# Fitting a minibinder to a phage tail protein

The target, a phage tail protein from Sphingomonadales: METPDPNQPQTDLQAQPEKAPVLEHVPLQEPIRRGTQVIASIDVRKPKAKELRGLTLQAIQQGEVNTMIALIPRITVPPLLPHEVEEMDPADLLSLGGAISGFFYTSADKEMLAKVLGQIEQETPNS

The starting design, a 64-residue minibinder: SERERIEKRLAFLLYAREKLATQAGFEKILRKDYGDASMAEVSHGFKIFQLYVAHEIRQAEGLL

This is the structural model for those sequences.
């Protein structure tokens, strides 16, 4: 029986997650071009306090554009340039904002999301 | 099949986004489990919900 654990992707990797970065993968609807290089997806790591300097957590969680332009270059892999964020497709910016805000969900936020989505599922006509 | 499961999840996420497109609609559902939520808590939860669902929709679309 093969039952992969999506929260524990411990397949065939040699690297141990002793200092594992929390990375969120974000596919881009509009790839970013740097000459011959094409960036079709971005990994976002959890910010450290130094990378939040000058920003508010509320603005980060709301995906405020000026805050995203400041924060995204500091925490993406590959690191994006500010002008690349300024010219980013709005839907991709929203996706990055969602991935980033997920690093700031408290246990209460996660429980709330699960309960709200569960209520929606219970109210569907065919369930 | 794997594709079918992703498509069902995507359909559910789209339905949830549409069902709770307004803060008032979100509040009604939220209060079923959080009857005493303040308006600040409702507003916060709605923002979190919108960002989460938008992200999950794009992730599901990327797998198709």
């Amino acid at each position: 029986m093969e039952t992969p654990d999506p929260n524990q992707p411990q397949t065939d990797l040699q690297a141990q997650p002793e200092k594992a970065p929390v990375l969120e993968h974000v596919p881009l609807q509009e790839p970013i071009r740097r000459g011959t290089q094409v960036i079709a997806s971005i990994d976002v790591r959890k910010p450290k306090a130094k990378e939040l300097r000058g920003l508010t957590l509320q603005a980060i969680q709301q995906g405020e554009v000026n805050t995203m332009i400041a924060l995204i270059p500091r925490i993406t892999v590959p690191p994006l340039l500010p002008h690349e964020v300024e010219e980013m497709d709005p839907a991709d910016l929203l996706s990055l904002g969602g991935a980033i805000s997920g690093f700031f969900y408290t246990s209460a936020d996660k429980e709330m999301l699960a309960k709200v989505l569960g209520q929606i599922e219970q109210e569907t006509p065919n369930s | 099949s794997e594709r079918e499961r992703i498509e069902k999840r995507l359909a559910f996420l789209l339905y949830a986004r549409e069902k709770l497109a307004t803060q008032a609609g979100f509040e009604k559902i939220l209060r079923k489990d959080y009857g005493d939520a303040s308006m600040a808590e409702v507003s916060h939860g709605f923002k979190i919900f919108q960002l989460y669902v938008a992200h999950e929709i794009r992730q599901a679309e990327g797998l198709l």

The binder's first two helices lie against a helical stretch of the target that includes Met112, Val116 and Ile120. Its third helix reaches from there across the target's Tyr105 and Gly98 toward Glu24 and Asp92.

All structures and binding effects here are computed, and none is measured. Each mutant is built on and compared with the best design so far, the incumbent.

## The Met112 and Lys115 patch

Problem: Binder loop residue Tyr34 rests on the target's Met112 and Lys115. Can I order Y34V without worrying about losing binding?

Solution: Yes, predicted binding holds steady. Valine makes no lasting contact and the binder's Leu30 also leaves Met112, so this packing appears dispensable. The starting design stays.

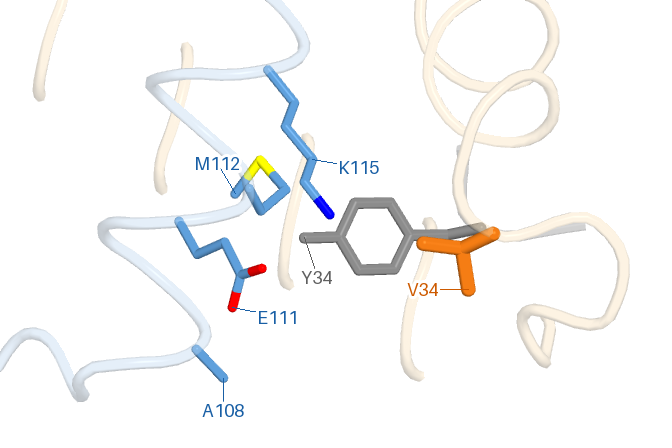
Y34V near the target's Met112 and Lys115, with the old side chain gray, the new one orange and target residues blue. Each close-up shows one of several predicted models, with close polar atoms joined by dashes; the text goes by what most predictions agree on, which may be fewer bonds.

Problem: I'm planning G45S in helix 3, where glycine only grazes the target's Met112. What happens to binding?

Solution: Computed binding stays put. Serine packs against Met112, so a small side chain seems to fit, but it isn't adopted.

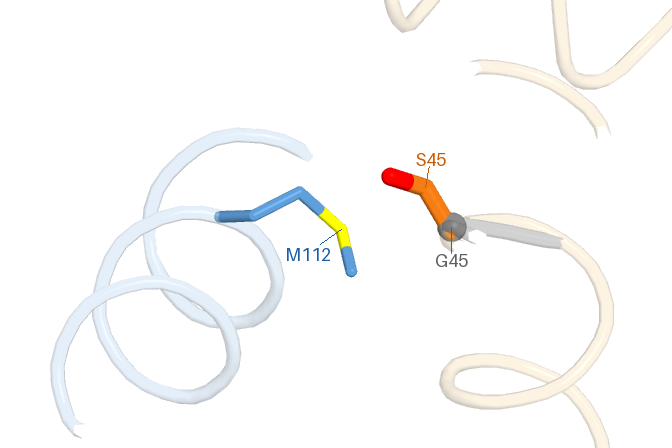
G45S beside the target's Met112, with the old binder overlaid on the new pose.

Problem: Asp33 in helix 2 leans on the target's Lys115 and hydrogen-bonds to Gln119. Is D33T deleterious?

Solution: No, it is predicted to be neutral. Threonine keeps the packing and drops the hydrogen bond, which water may readily replace. Asp33 stays.

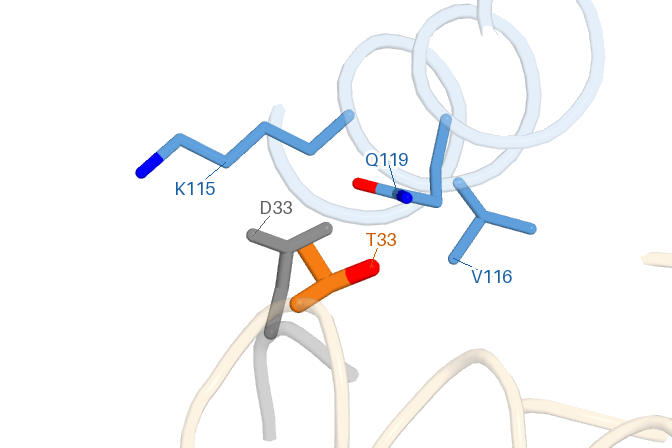
D33T with the target's Lys115, Val116 and Gln119.

## Helix 3 and the two ends of helix 1

Problem: His55 in helix 3 hydrogen-bonds to the target's Glu24 and covers Gly98 and Ala99. Can I safely order H55V?

Solution: Yes, modelled binding is about the same. Valine retains only Gly98, where its nonpolar surface may offset the lost bond. The incumbent is unchanged.

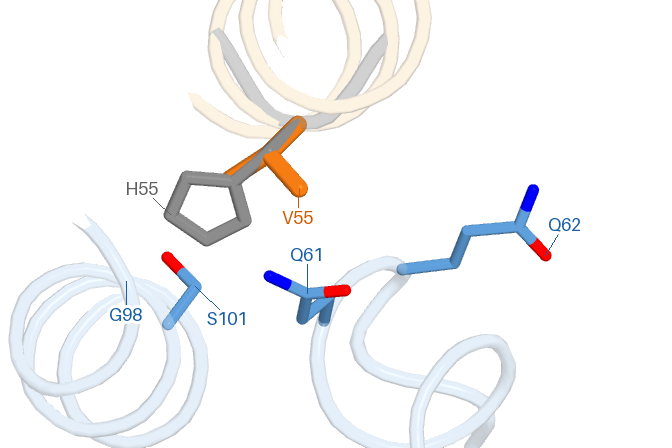
H55V near the target's Gly98 and Ser101, with the old binder overlaid on the new pose.

Problem: Ile6 in helix 1 has no stable target contact, while loop residue Leu20 touches the target's Ile120. What happens with I6V+L20A?

Solution: Predicted binding barely moves. Neither new residue engages the target, but the binder's Phe49 picks up Leu117 and Ile120, perhaps compensating. Neither substitution is kept.

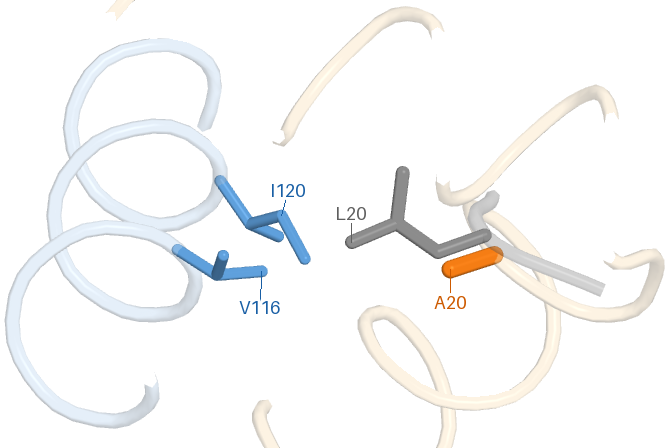
L20A with the target's Val116 and Ile120.

Problem: In helix 3, Lys47 has no steady partner and Tyr52 packs against the target's Tyr105, Leu113 and Leu117. Is K47R+Y52H deleterious?

Solution: No, it is predicted to be advantageous, and this mutant becomes the incumbent. Arg47 lies against the target's Gln62 and hydrogen-bonds to its backbone, while the smaller His52 keeps Tyr105 and Leu113. The binder's Leu51 gains Gly98, and its Arg58 bonds to the Pro27 backbone. Helix 3 may sit better, though this mutant alone cannot divide the credit.

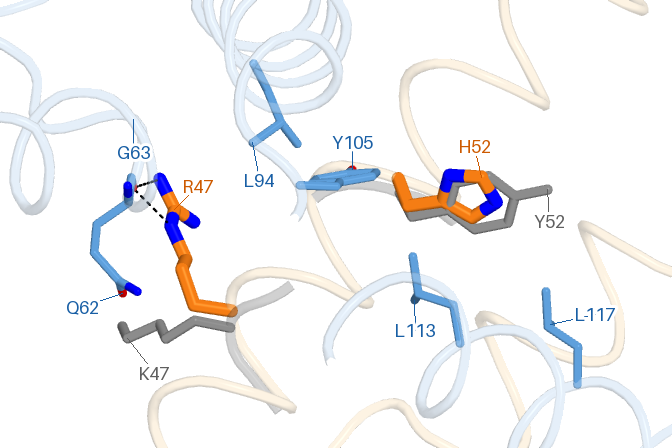
K47R+Y52H with the target's Gln62, Tyr105, Leu113 and Leu117.

Problem: The binder's Ser1 makes no lasting target contact. Can I order S1L without losing binding?

Solution: No, predicted binding drops, so Ser1 stays. Leucine finds no partner either. The binder's distant Arg58 loses a bond to the target's Ala91 backbone, but the contacts offer no clear explanation.

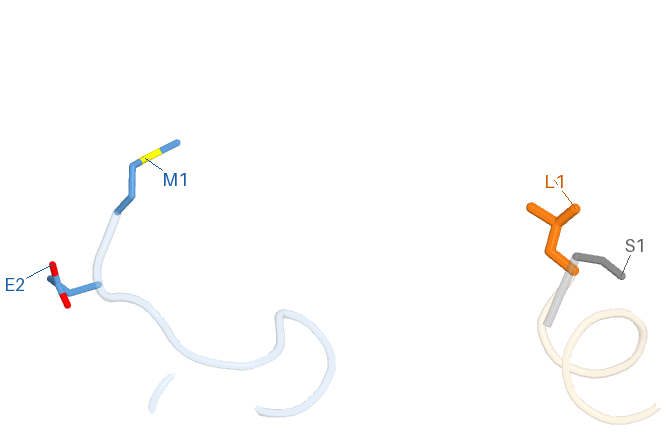
S1L with the target's Met1 and Glu2.

Problem: The binder's Arg47 packs against the target's Gln62 and bonds to its backbone. What happens if I revert it with R47K?

Solution: Computed binding decreases. Lysine still touches Gln62 but lacks the hydrogen bond, and the binder's Arg58 trades its Pro27 and Ala91 backbone bonds for one to Gln29. The charge is unchanged, so arginine's reach and broad hydrogen-bonding group probably matter. It earns its place, at least alongside His52.

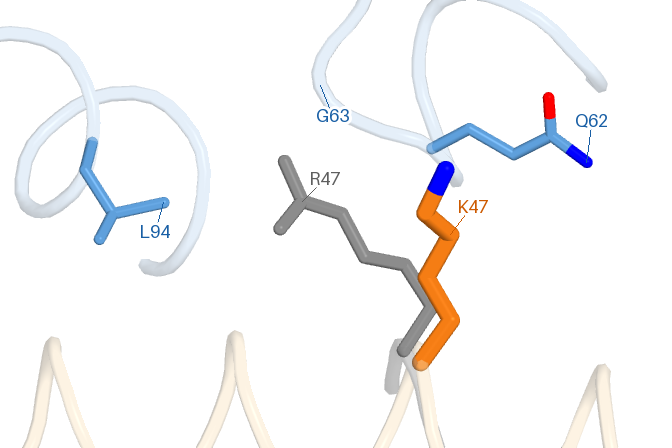
R47K with the target's Gln62, Gly63 and Leu94.

Problem: Tyr15 in helix 1 touches the target's Ile120 and Thr124, and the binder's Leu20 also meets Ile120. Is Y15L+L20Y deleterious?

Solution: Yes, the prediction is weaker binding, and the incumbent stays. Leu15 keeps only Thr124, while Tyr20 holds Ile120 and bonds to Glu123. The binder's Phe26 leaves Met112 and its Phe49 shifts from Leu113 to Ile120. Disturbed packing may outweigh the new bond, and either substitution could be responsible.

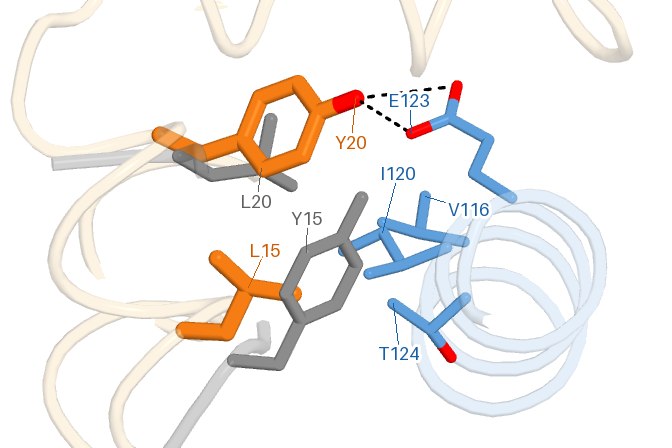
Y15L+L20Y with the target's Ile120, Glu123 and Thr124.

Problem: The binder's His55 still bonds to the target's Glu24 and covers Gly98 and Ala99. Can I safely order H55S?

Solution: No, modelled binding falls, so it is set aside. Serine only brushes Ser95 and Ala99, and the binder's Ala54 loses Leu94. It is probably too short to cover this surface or reach Glu24.

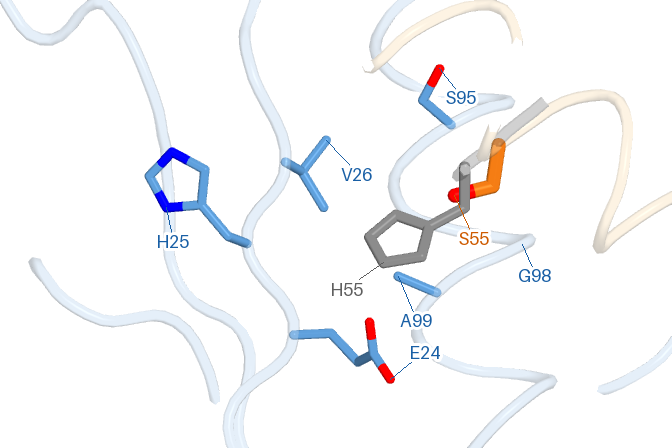
H55S with the target's Glu24, Ser95, Gly98 and Ala99.

Problem: I'm planning H55T at that same position over the target's Glu24, Gly98 and Ala99. What happens?

Solution: Predicted binding decreases, and His55 stays. Threonine hardly meets Gly98 or Ala99, and the binder's Arg47, Leu51 and Ala54 all lose contacts. Similarly shaped valine is tolerated, although in the starting design, so covering Gly98 may matter more than bonding to Glu24.

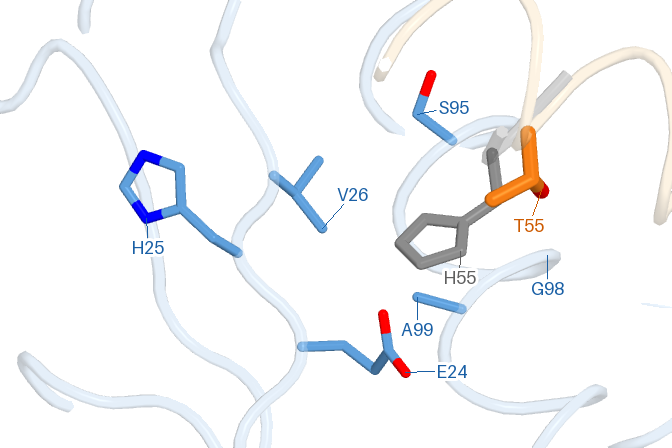
H55T with the target's Glu24, Gly98 and Ala99.

## Along the target's Asp109 to Ile120 stretch

Problem: Ile29 in helix 2 packs against the target's Val116, Gln119 and Ile120. Is I29H deleterious?

Solution: No, it is computed to be neutral. His29 touches Gln119 and hydrogen-bonds to it through its own backbone, perhaps balancing the lost nonpolar packing. Ile29 stays.

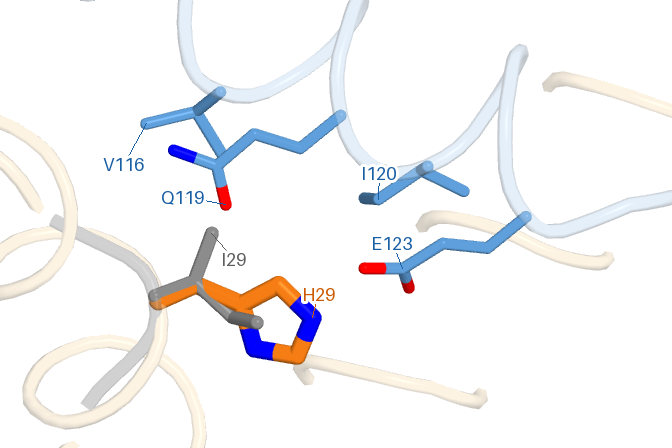
I29H with the target's Val116, Gln119 and Ile120.

Problem: The binder's Ser1 has no steady partner, and its Gly45 skims the target's Met112. Can I safely order S1H+G45L?

Solution: No, predicted binding drops sharply, and the incumbent stands. His1 stays unengaged. Leu45 presses on Asp109 and Met112, while the binder's Phe26 and Ile48 lose Met112. Leucine may crowd a spot where serine fits, but replacing Ser1 is itself unfavorable in S1L, so the blame is uncertain.

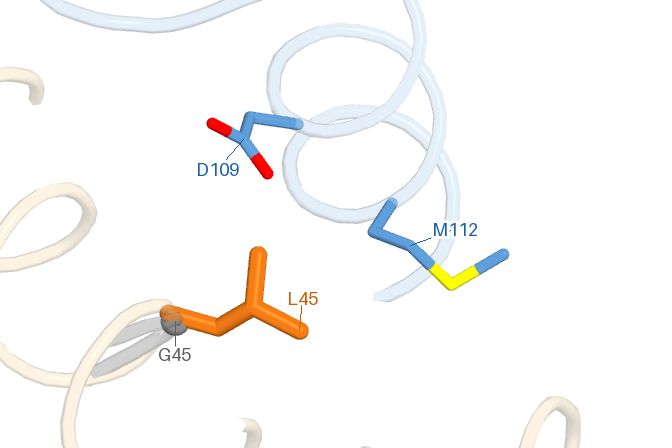
G45L with the target's Asp109 and Met112, with the old binder overlaid on the new pose.

Problem: The binder's Leu20 touches the target's Ile120, and Phe26 in helix 2 covers Met112 and Val116. What happens with L20Y+F26P?

Solution: Computed binding decreases steeply, so both are discarded. Tyr20 keeps Ile120, but Pro26 makes no stable contact and the binder's Lys32 loses its salt bridge to Glu123. Proline removes an aromatic ring and may distort the helix, though Tyr20 appears in both weakened mutants that test it and could share responsibility.

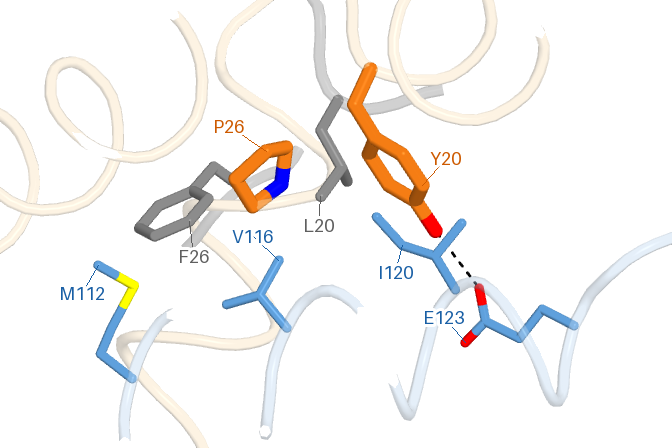
L20Y+F26P with the target's Met112, Val116 and Ile120.

## The Asp92 and Glu123 edges

Problem: Arg58 in helix 3 forms a salt bridge with the target's Asp92, bonds to the Pro27 and Ala91 backbones, and packs against Pro27 and Ser95. Is R58Q deleterious?

Solution: No, it is predicted to be strongly advantageous, and becomes the incumbent. Gln58 hydrogen-bonds to Gln29, Asp92 and the Pro27 backbone, while the binder's Leu51 gains Gly63 and Leu94. A shorter amide that both donates and accepts hydrogen bonds may suit this polar corner better than a charge does.

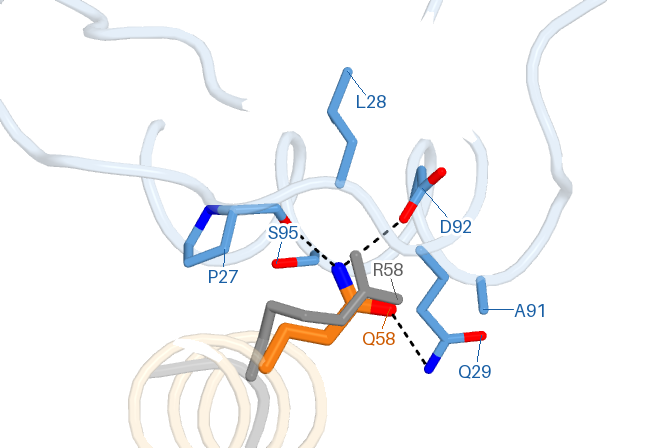
R58Q with the target's Pro27, Gln29, Asp92 and Ser95.

Problem: Ala54 in helix 3 rests on the target's Leu94. Can I order A54V without losing binding?

Solution: No, modelled binding falls a long way, and Ala54 stays. Valine still touches Leu94, but the binder's Leu51 loses Leu94 and Gly97, and its Gln58 loses the Gln29 bond. The branched side chain probably wedges a snug interface apart.

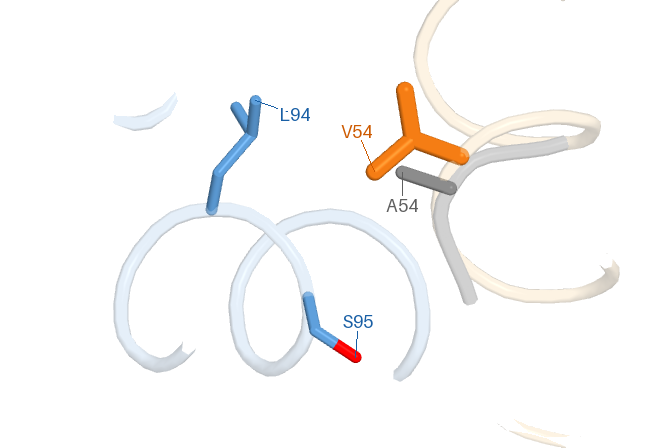
A54V with the target's Leu94 and Ser95.

Problem: Lys19 in helix 1 touches the target's Ile120 and forms a salt bridge with Glu123. What happens with K19R?

Solution: Predicted binding stays put, and Lys19 is retained. Arginine keeps the bridge but leaves Ile120. The binder's Tyr15 gains a bond to Glu123 as its Lys32 loses that partner, which looks like an even exchange.

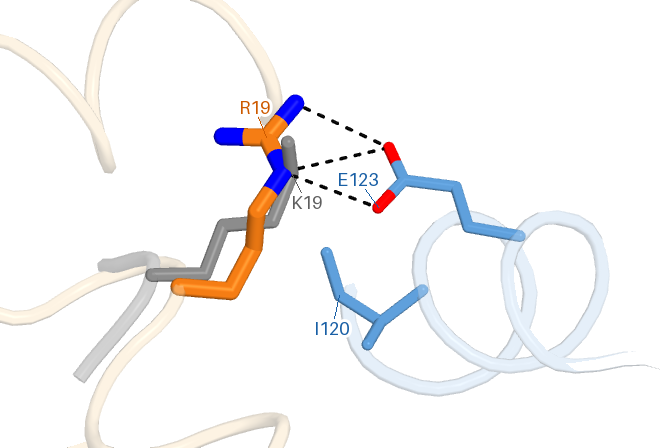
K19R with the target's Ile120 and Glu123.

## What this target wants

The overall best design carries K47R+Y52H+R58Q. It has a confidently modelled interface and is predicted to bind far better than the start.

Its sequence: SERERIEKRLAFLLYAREKLATQAGFEKILRKDYGDASMAEVSHGFRIFQLHVAHEIQQAEGLL

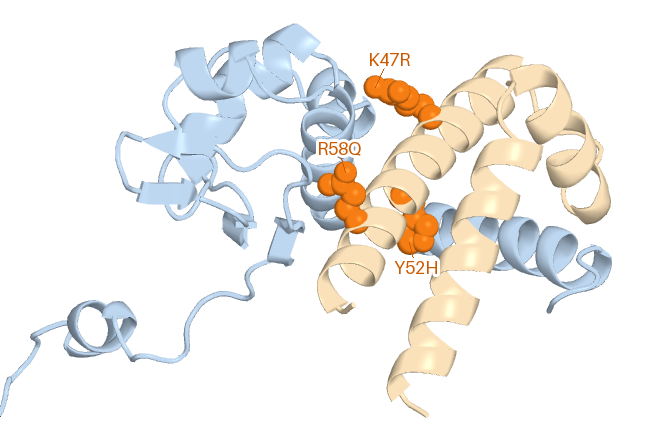
The final complex, with the target pale blue, the binder pale orange and side chains that differ from the start as orange spheres.

The predictions favor a closely seated helix 3 with well-matched polar groups: arginine at binder position 47 for the target's Gln62 backbone, and glutamine at 58 for Pro27, Gln29 and Asp92. Between them, they favor a small alanine at 54 against Leu94, and histidine at 55 to cover Gly98. Leu51 packs alongside, and His52 meets Leu113, though its own benefit is unproven.

The target's nonpolar stretch from Met112 to Ile120 is covered by the binder's Phe12, Tyr15, Phe26, Ile48 and Phe49, mostly untested individually. Lys19 and Lys32 supply positive charge beside the target's Glu123. Binder positions 19, 29, 33 and 34 tolerate the substitutions tried.

The predictions argue against valine at 54, serine or threonine at 55, lysine at 47 and, for unclear reasons, leucine at 1. Leucine at 15 or 45, histidine at 1, tyrosine at 20 and proline at 26 also deserve caution, although each is tested only in a pair.